Minibinder design against RimI

An isoleucine on the first strand of the target sits amid a site of mixed character, where greasy side chains lie among lysines and glutamates. The target is the ribosomal protein S18 acetylase RimI from Bacillaceae, and the binder is a 67-residue miniprotein.

Target sequence: MINKTILKASIQDSAEILKIQKLAYVSEAELEGNYEIEPLLQTVADVEDDFLESHILKLVWDGKIIGSVRAREINGTCHITKLMVHPDFQGKGFGKELMAAIENVFKGSRFELFTGSNSLKNINFYKNLGYAGYKKEKLPREDTVFLFMEKKEA

Starting binder: MLSEEEKEIIEKARELGEEYVKKNNLSSLPKYVSLELEFELNGKVYSYDAVFEIEDGKAWVVALLPR

Predicted structure:
């Protein structure tokens, strides 16, 4: 059995998480035709700052981080961001496992996320987890139109 | 990389999962078991929602989520 475990990340994981982030978001950049998207512009210091306000999980496989997800709860809504899996480990259900884990940390919340409105793969992934799109908008400093999706705990 | 503290936490959880398997009939256990764990290491108390995969009479730690 390969040692695969989801754990709470700590600030010491920031550089390793950023490496996975830079790899995992290349496909989103290619889809949008824009390599200046926010996940590719973060620095290690930016990831370290995210630990101040967010709960961050890491998926560790064979001693190495291969995935991560971030969330912060505001007024009963848990905002999930930066779900990522190393490209070589995609298609194995690890994204689903990370989502289940972060939702368990914040059980009872309304869950909200956003994804590029042109990313049918991502949209279908979240629909299969019970998320439904409810609005589209551009975020400040972003040219991408995002689909906002939500899930209430049953 | 896992910290030394994380390695100790995972090993303690694995031990508790194996104890759970020993106390229960394997045929009555699902492949995935969720347990609430509380234990002390080096004077600090840890509390987790833990997920184990049960295979061949062994428990493998899949997730440790702080409670």
């Amino acid at each position: 059995m390969i040692n695969k475990t989801i754990l709470k990340a700590s600030i010491q994981d920031s550089a390793e998480i950023l490496k996975i982030q830079k790899l995992a978001y290349v496909s989103e950049a290619e889809l949008e035709g824009n390599y200046e998207i926010e996940p590719l512009l973060q620095t290690v210091a930016d990831v370290e700052d995210d630990f101040l306000e967010s709960h961050i999980l890491k998926l560790v496989w064979d001693g190495k981080i291969i995935g991560s997800v971030r969330a912060r709860e505001i007024n009963g809504t848990c905002h999930i961001t930066k779900l990522m899996v190393h490209p070589d480990f995609q298609g194995k259900g690890f994204g689903k496992e990370l989502m289940a884990a972060i939702e368990n940390v914040f059980k009872g919340s309304r869950f909200e996320l956003f994804t590029g409105s042109n990313s049918l793969k991502n949209i279908n992934f979240y629909k299969n987890l019970g998320y439904a799109g409810y609005k589209k908008e551009k975020l400040p400093r972003e040219d991408t139109v995002f689909l906002f999706m939500e899930k209430k705990e049953a | 990389m896992l910290s030394e503290e994380e390695k100790e936490i995972i090993e303690k959880a694995r031990e508790l999962g194996e104890e759970y398997v020993k106390k229960n009939n394997l045929s009555s256990l699902p492949k995935y078991v969720s347990l609430e764990l509380e234990f002390e290491l080096n004077g600090k108390v840890y509390s987790y929602d833990a997920v184990f995969e049960i295979e061949d009479g062994k428990a493998w730690v899949v997730a440790l989520l702080p409670r």

Every structure here is computed rather than measured, as is every gain, loss or tie in binding. Each variant is made from the best design so far and compared with it. Changes always refer to the binder. The starting design has no reliably modelled position on the target.

Variant 1. The complex with A63→M + L64→N + L65→A is predicted to be looser than with the starting design. These neighbours lie on the binder's third strand, which gains a methionine and loses two leucines. Neither design docks convincingly, so contacts cannot explain the difference.

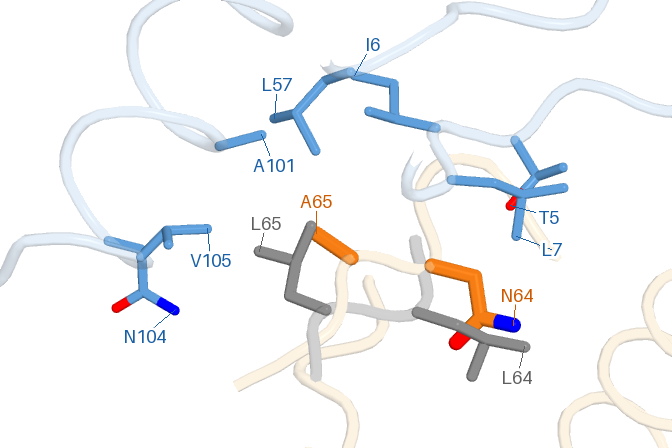
L65→A and L64→N near target T5, I6, L7, L57 and N104, with old side chains in gray, new ones in orange and target residues in blue. These views use one predicted model apiece and draw its polar contacts as dashes; the discussion ignores those that don't recur across predictions.

Variant 2. M1→I + V62→F + L64→F, placed in the starting design, shifts predicted binding unfavorably. The N-terminal residue becomes branched and the third strand gains two aromatic rings. The placement remains too uncertain to interpret, and the changes are dropped.

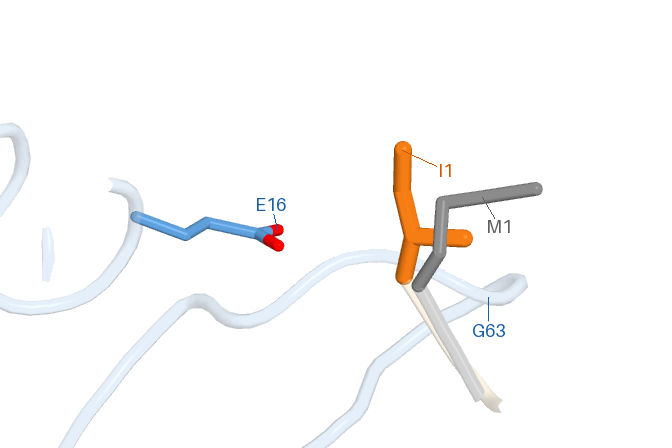
M1→I with target E16 and G63.

Variant 3. With M1→Q + L64→D + L65→I, computed engagement of the target is reduced. Aspartate generally suits a strand less well than leucine, but without a trustworthy pose no cause can be assigned. The starting design stays.

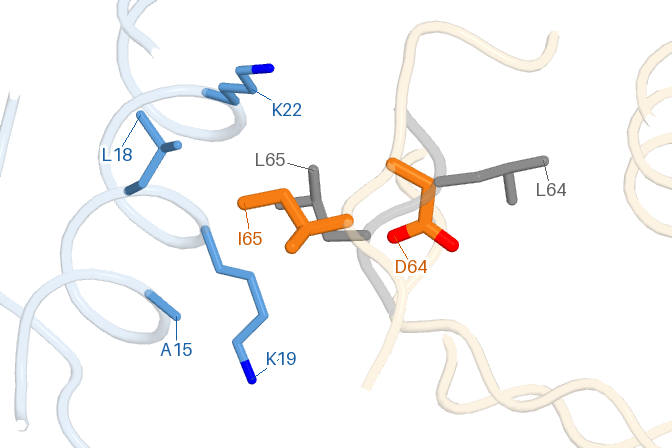
L65→I and L64→D near target A15, L18, K19 and K22, with the old binder laid onto the new pose.

Variant 4. The complex with M1→S + W60→Y + A63→W is predicted to be much tighter than with the starting design. A well-defined pose appears. Binder S1 hydrogen-bonds through its backbone to target E16 and K58, and through its hydroxyl to E16. On the third strand, Y60 rests against target M1, while W63 covers target I6, A100, A101 and N104. A broad indole plausibly fills space between the target's strand and helix that alanine cannot, although the changes arrive together and share the credit. All three are carried forward.

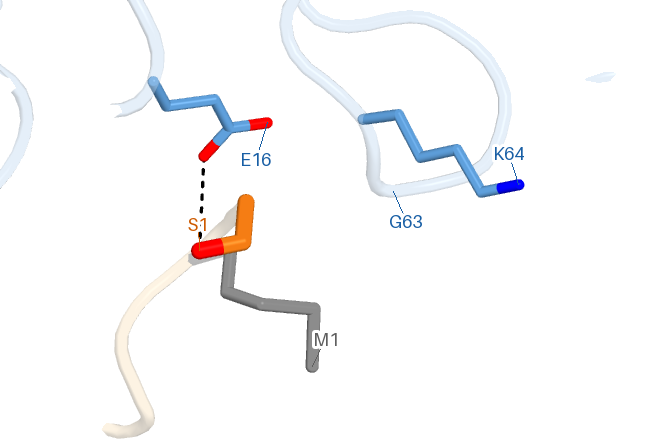
M1→S with target E16, G63 and K64.

Variant 5. V62→I, placed in the best design so far, shifts predicted binding unfavorably. Either residue forms a backbone hydrogen bond with the backbone of target I6, as in the pairing of two strands. That bond survives, so the contacts leave the loss unexplained; the extra carbon may simply fit poorly. Valine stays.

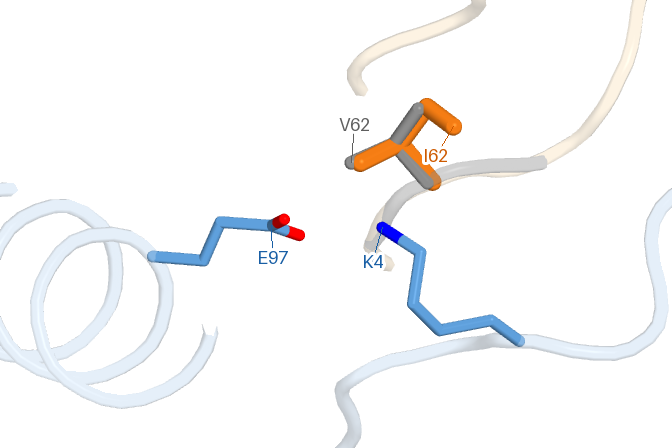
V62→I with target K4 and E97.

Variant 6. With L64→M, computed engagement is sharply reduced. Methionine keeps leucine's backbone bond to target I6 and its contact with target L7. The losses fall on its neighbours: binder W63 leaves target A100, and binder L65 leaves target N104. This suggests that the branched leucine helps seat the strand so that the side chains on either side reach the target's helix. Leucine stays.

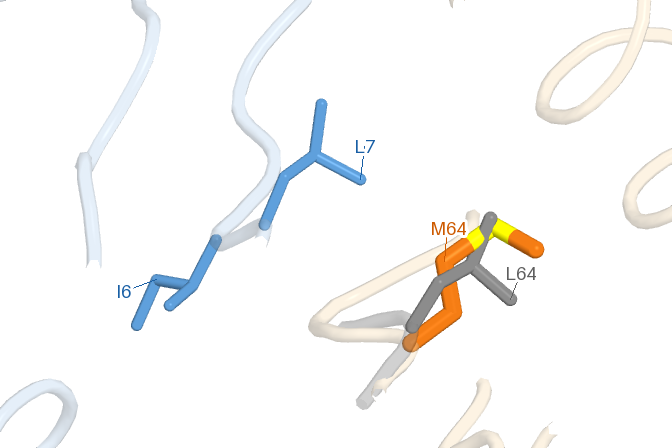
L64→M with target I6 and L7.

Variant 7. The complex with S1→R is predicted to be looser than with the best design so far. Arginine retains the backbone bond to target E16, but loses both serine's side-chain bond to E16 and the backbone bond to target K58. A new contact between binder L2 and target G63 does not compensate. Despite the nearby acid, a small hydroxyl seems to suit this spot better than a long cation, and serine is retained.

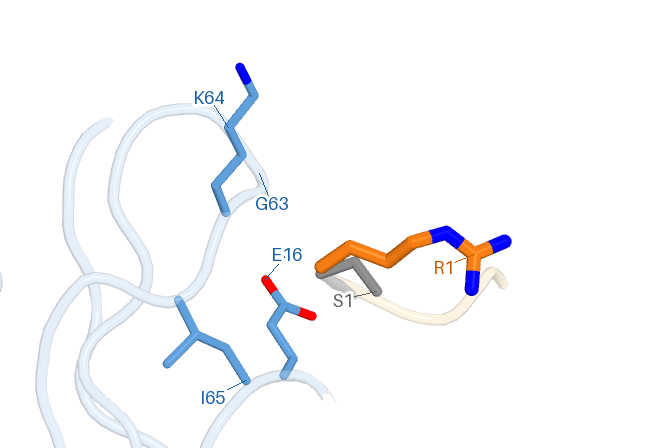
S1→R with target E16, G63, K64 and I65.

Variant 8. V61→P + V62→I + W63→Y shifts predicted binding strongly for the worse. The backbone bonds from binder positions 61 and 62 to target T5 and I6 persist, and binder L64 gains contact with T5. Tyrosine still touches target I6 and A101, and now meets target E97 and hydrogen-bonds to its backbone, but it gives up A100 and N104. Reduced coverage of the helix may contribute, though V62→I is already unfavorable alone. The set is dropped.

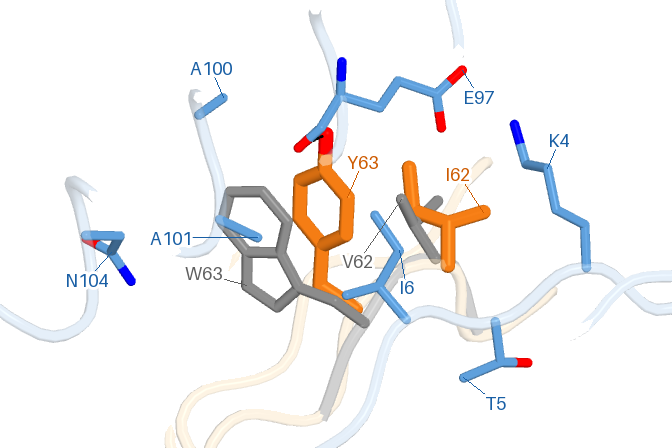
W63→Y and V62→I with target K4, I6, E97, A100, A101 and N104.

Variant 9. With S1→H + E6→D + Y60→Q, computed engagement falls steeply. The binder no longer has a dependable pose. Beforehand, E6 on its first helix lies against target L7 and forms a salt bridge with target K58, despite the like charge of target D13 nearby. A shorter acid might miss that lysine, but the hydrogen bonds of S1 and the ring of Y60 are also at stake, so the cause is unresolved. Nothing is kept.

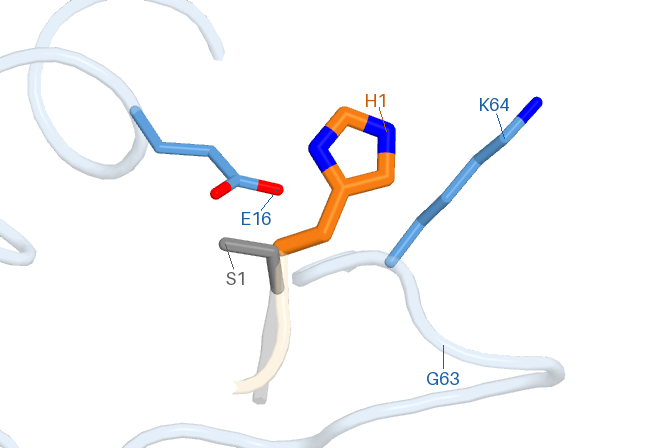
S1→H with target E16, G63 and K64.

Variant 10. The complex with E36→K is predicted to be tighter than with the best design so far. This position on the binder's first strand has no lasting contact with the target before or after. The charge reversal might act through overall electrostatics or the binder's own fold, but the contacts offer no explanation. K36 is carried forward.

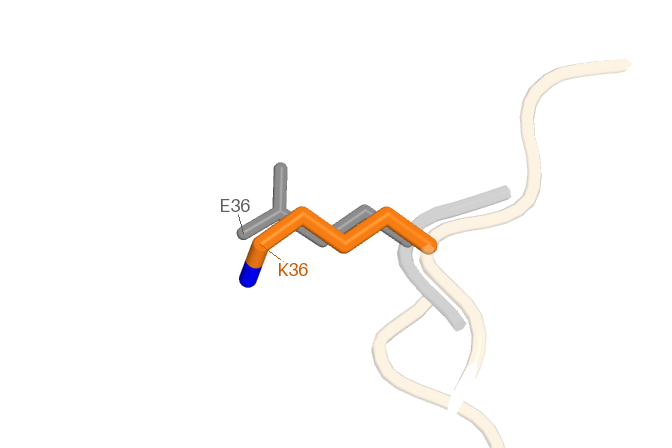
E36→K, with no target residue close enough to be drawn.

Variant 11. Y32→R, placed in the best design so far, shifts predicted binding favorably. Tyrosine, also on the first strand, makes no stable contact, whereas arginine reaches target E97 and forms a salt bridge. It also comes near the positively charged target K4, but the attraction apparently outweighs that repulsion. R32 is kept.

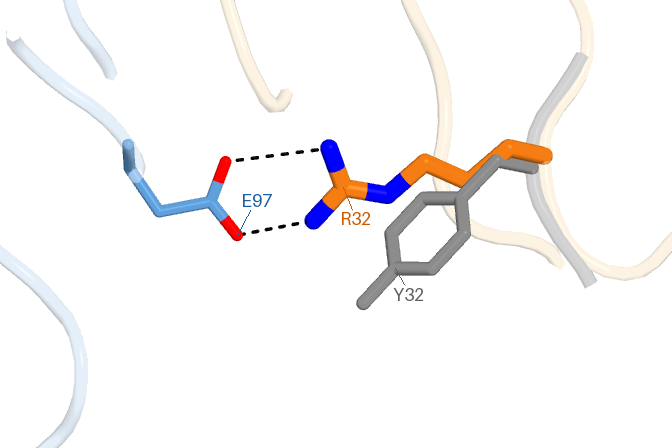
Y32→R with target E97.

Variant 12. With I10→V + E53→R + E55→L, computed engagement is reduced. Valine on the binder's first helix still touches target L7. On the second strand, R53 just grazes target M1, while L55 loses the faint contact that glutamate had with it. Binder V61 also stops packing against target T5. These small shifts single out no one change, and all are dropped.

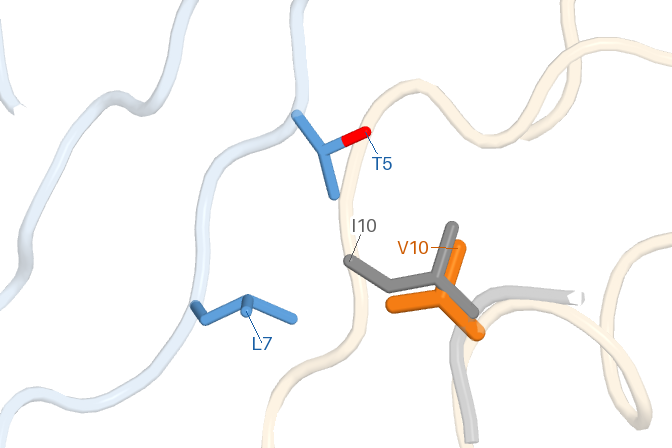
I10→V with target T5 and L7.

Variant 13. The complex with E6→Y + E55→I + Y60→W is predicted to be much looser than with the best design so far. Its placement becomes uncertain. Tyrosine cannot reproduce the salt bridge from binder E6 to target K58, and tryptophan puts a larger ring where Y60 meets target M1. Either could matter, as could the loss of the acid at binder position 55. None is adopted.

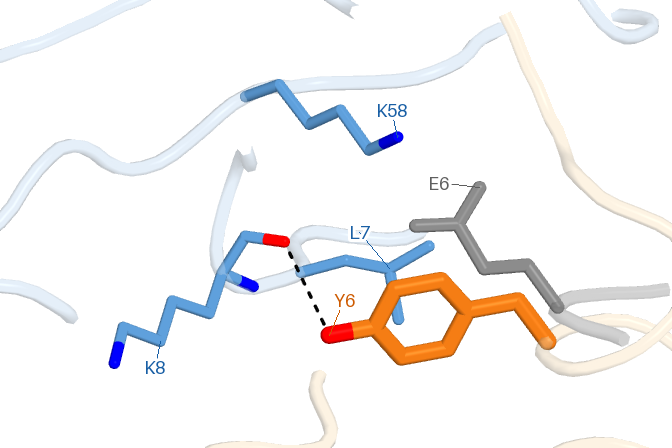
E6→Y with target L7, K8 and K58.

Variant 14. L16→I + V45→T + V61→P shifts predicted binding favorably. Binder positions 16, in the first helix, and 45, in the second strand, stay clear of the target. Proline loses valine's packing on target T5 but keeps the backbone bond, presumably through its carbonyl. The interface readjusts: binder L2 meets target L7 as I10 and L64 leave it, binder E55 meets target I2, and W63 gains a hydrogen bond to target E97. Proline, also present in variant 8, is evidently tolerated here, though it cannot be credited alone. All three changes are carried forward.

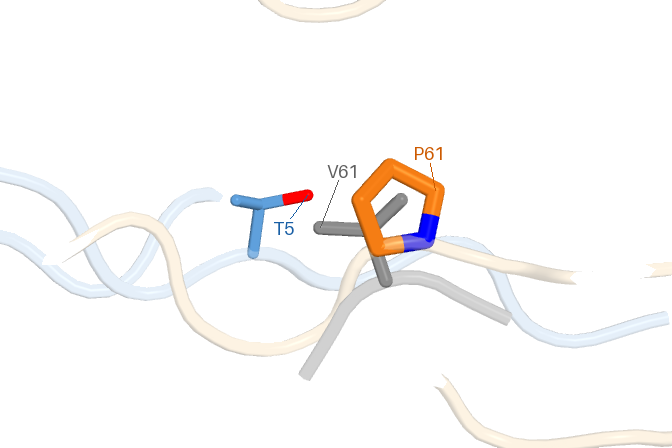
V61→P with target T5.

Variant 15. With R32→K + L65→I + P66→M, computed engagement is greatly reduced. Lysine keeps the charge but loses the salt bridge to target E97. Binder L65 spans target L57, A101, N104 and V105, whereas isoleucine, branching closer to the backbone, reaches only L57 and V105. Methionine merely brushes target K8, against which proline packs. Binder W63 also loses its hold on E97, and E55 leaves target I2. The damage is too widespread to assign to one change, and the set is dropped.

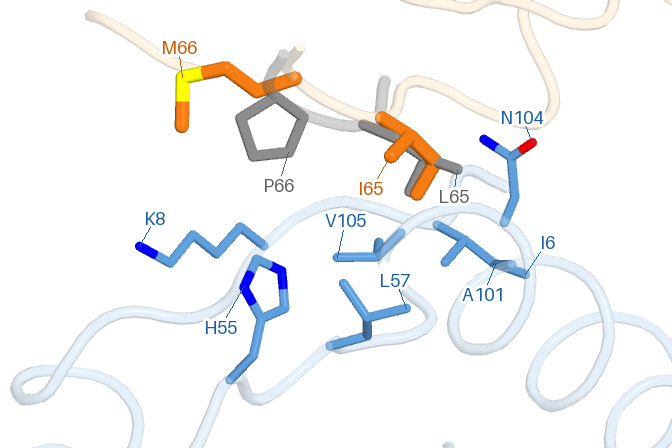
L65→I and P66→M with target K8, L57, A101, N104 and V105.

Variant 16. The complex with R32→M is predicted to be much looser than with the best design so far. Methionine is long but uncharged, and makes no lasting contact. The salt bridge to target E97 disappears, along with the packing of binder W63 on that residue. Since tyrosine and lysine also fail to engage E97, the position probably needs arginine's combination of reach and charge. R32 stays.

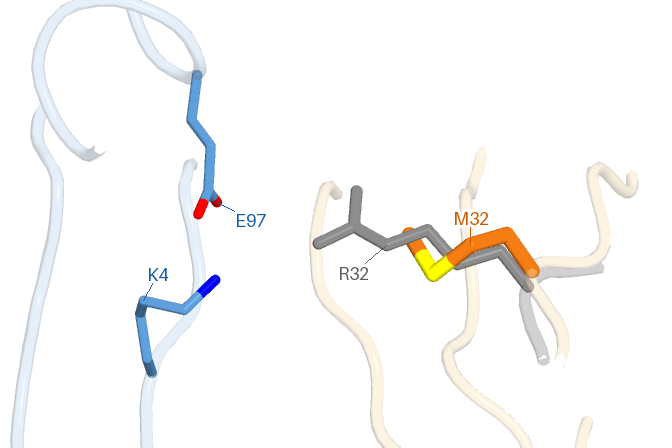
R32→M with target K4 and E97.

Variant 17. E6→N shifts predicted binding unfavorably. Asparagine trades the salt bridge to target K58 for a hydrogen bond, leaves target L7, lies against target V60 and G63, and bonds to the backbone of G63. Binder L2 picks up target Q12, and binder K7 forms a salt bridge with target D62, but S1 loses its bonds to target E16 and K58. The longer, charged glutamate seems to hold this end of the binder where S1 can engage, and it is retained.

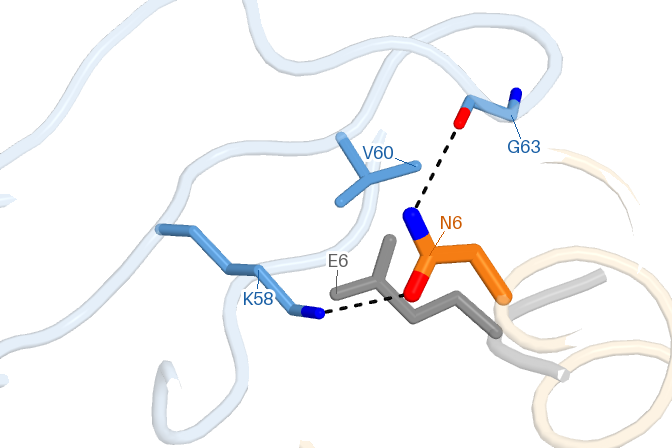
E6→N with target K58, V60 and G63, with the old binder laid onto the new pose.

Variant 18. With Y60→F, computed engagement is about unchanged. Tyrosine lies against target M1 and I2, while phenylalanine keeps only I2. The hydroxyl and the contact with M1 therefore appear dispensable. With no clear gain, tyrosine stays.

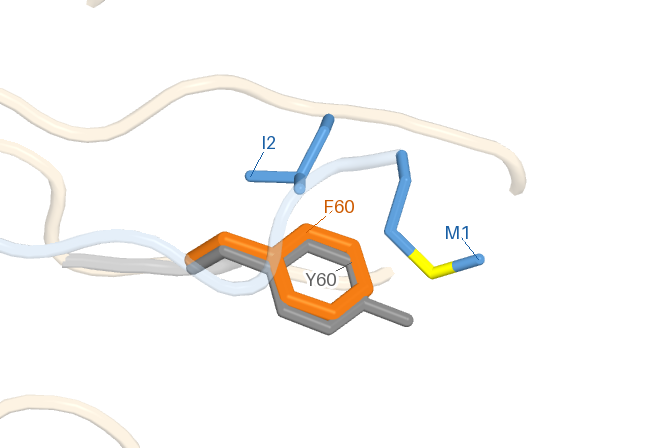
Y60→F with target M1 and I2.

Variant 19. The complex with R32→Q + W63→F + L65→A is predicted to be much looser than with the best design so far. Glutamine loses the salt bridge to target E97. Phenylalanine keeps target I6 and A101 but loses E97, A100 and N104, and has no ring NH to donate a hydrogen bond. Alanine no longer reaches the patch around target L57 and V105, and binder E55 leaves target I2. Each change strips away contacts, so their shares cannot be separated. All are dropped.

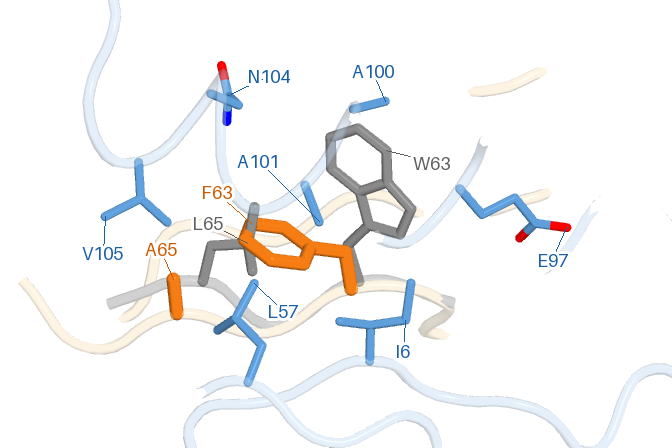
W63→F and L65→A with target I6, L57, E97, A100, A101, N104 and V105.

The best design overall is variant 14, which has a confidently modelled interface and is predicted to bind far better than the start. It carries M1→S + L16→I + Y32→R + E36→K + V45→T + W60→Y + V61→P + A63→W.

Final binder: SLSEEEKEIIEKAREIGEEYVKKNNLSSLPKRVSLKLEFELNGKTYSYDAVFEIEDGKAYPVWLLPR

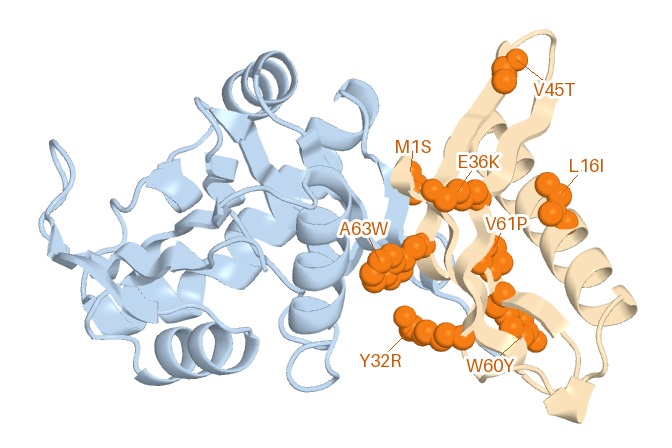
The final complex, with the target in pale blue, the binder in pale orange and side chains that differ from the start as orange spheres.

The predictions favor a binder that lays a strand along target T5 and I6, with backbone hydrogen bonds from binder positions 61, 62 and 64. Valine is preferred to isoleucine at 62, and leucine to methionine at 64. Large hydrophobic side chains reach from this strand to the target's helix: tryptophan at 63 over I6, E97, A100, A101 and N104, and leucine at 65 over L57, A101, N104 and V105. Their alternatives are tested only in combination, so these preferences are less certain. At the ends of the strand, tyrosine or phenylalanine at 60 covers target I2, and proline at 66 rests on target K8.

Around this core, the predictions favor arginine at binder position 32 for target E97, glutamate at 6 for target K58, and a small serine at 1 for target E16 and K58. Lysine at 36 also helps, without direct contact. They argue against removing either salt bridge, putting a long side chain at position 1, shrinking the side chains at 63 and 65, or assuming that a conservative swap in the paired strand is harmless.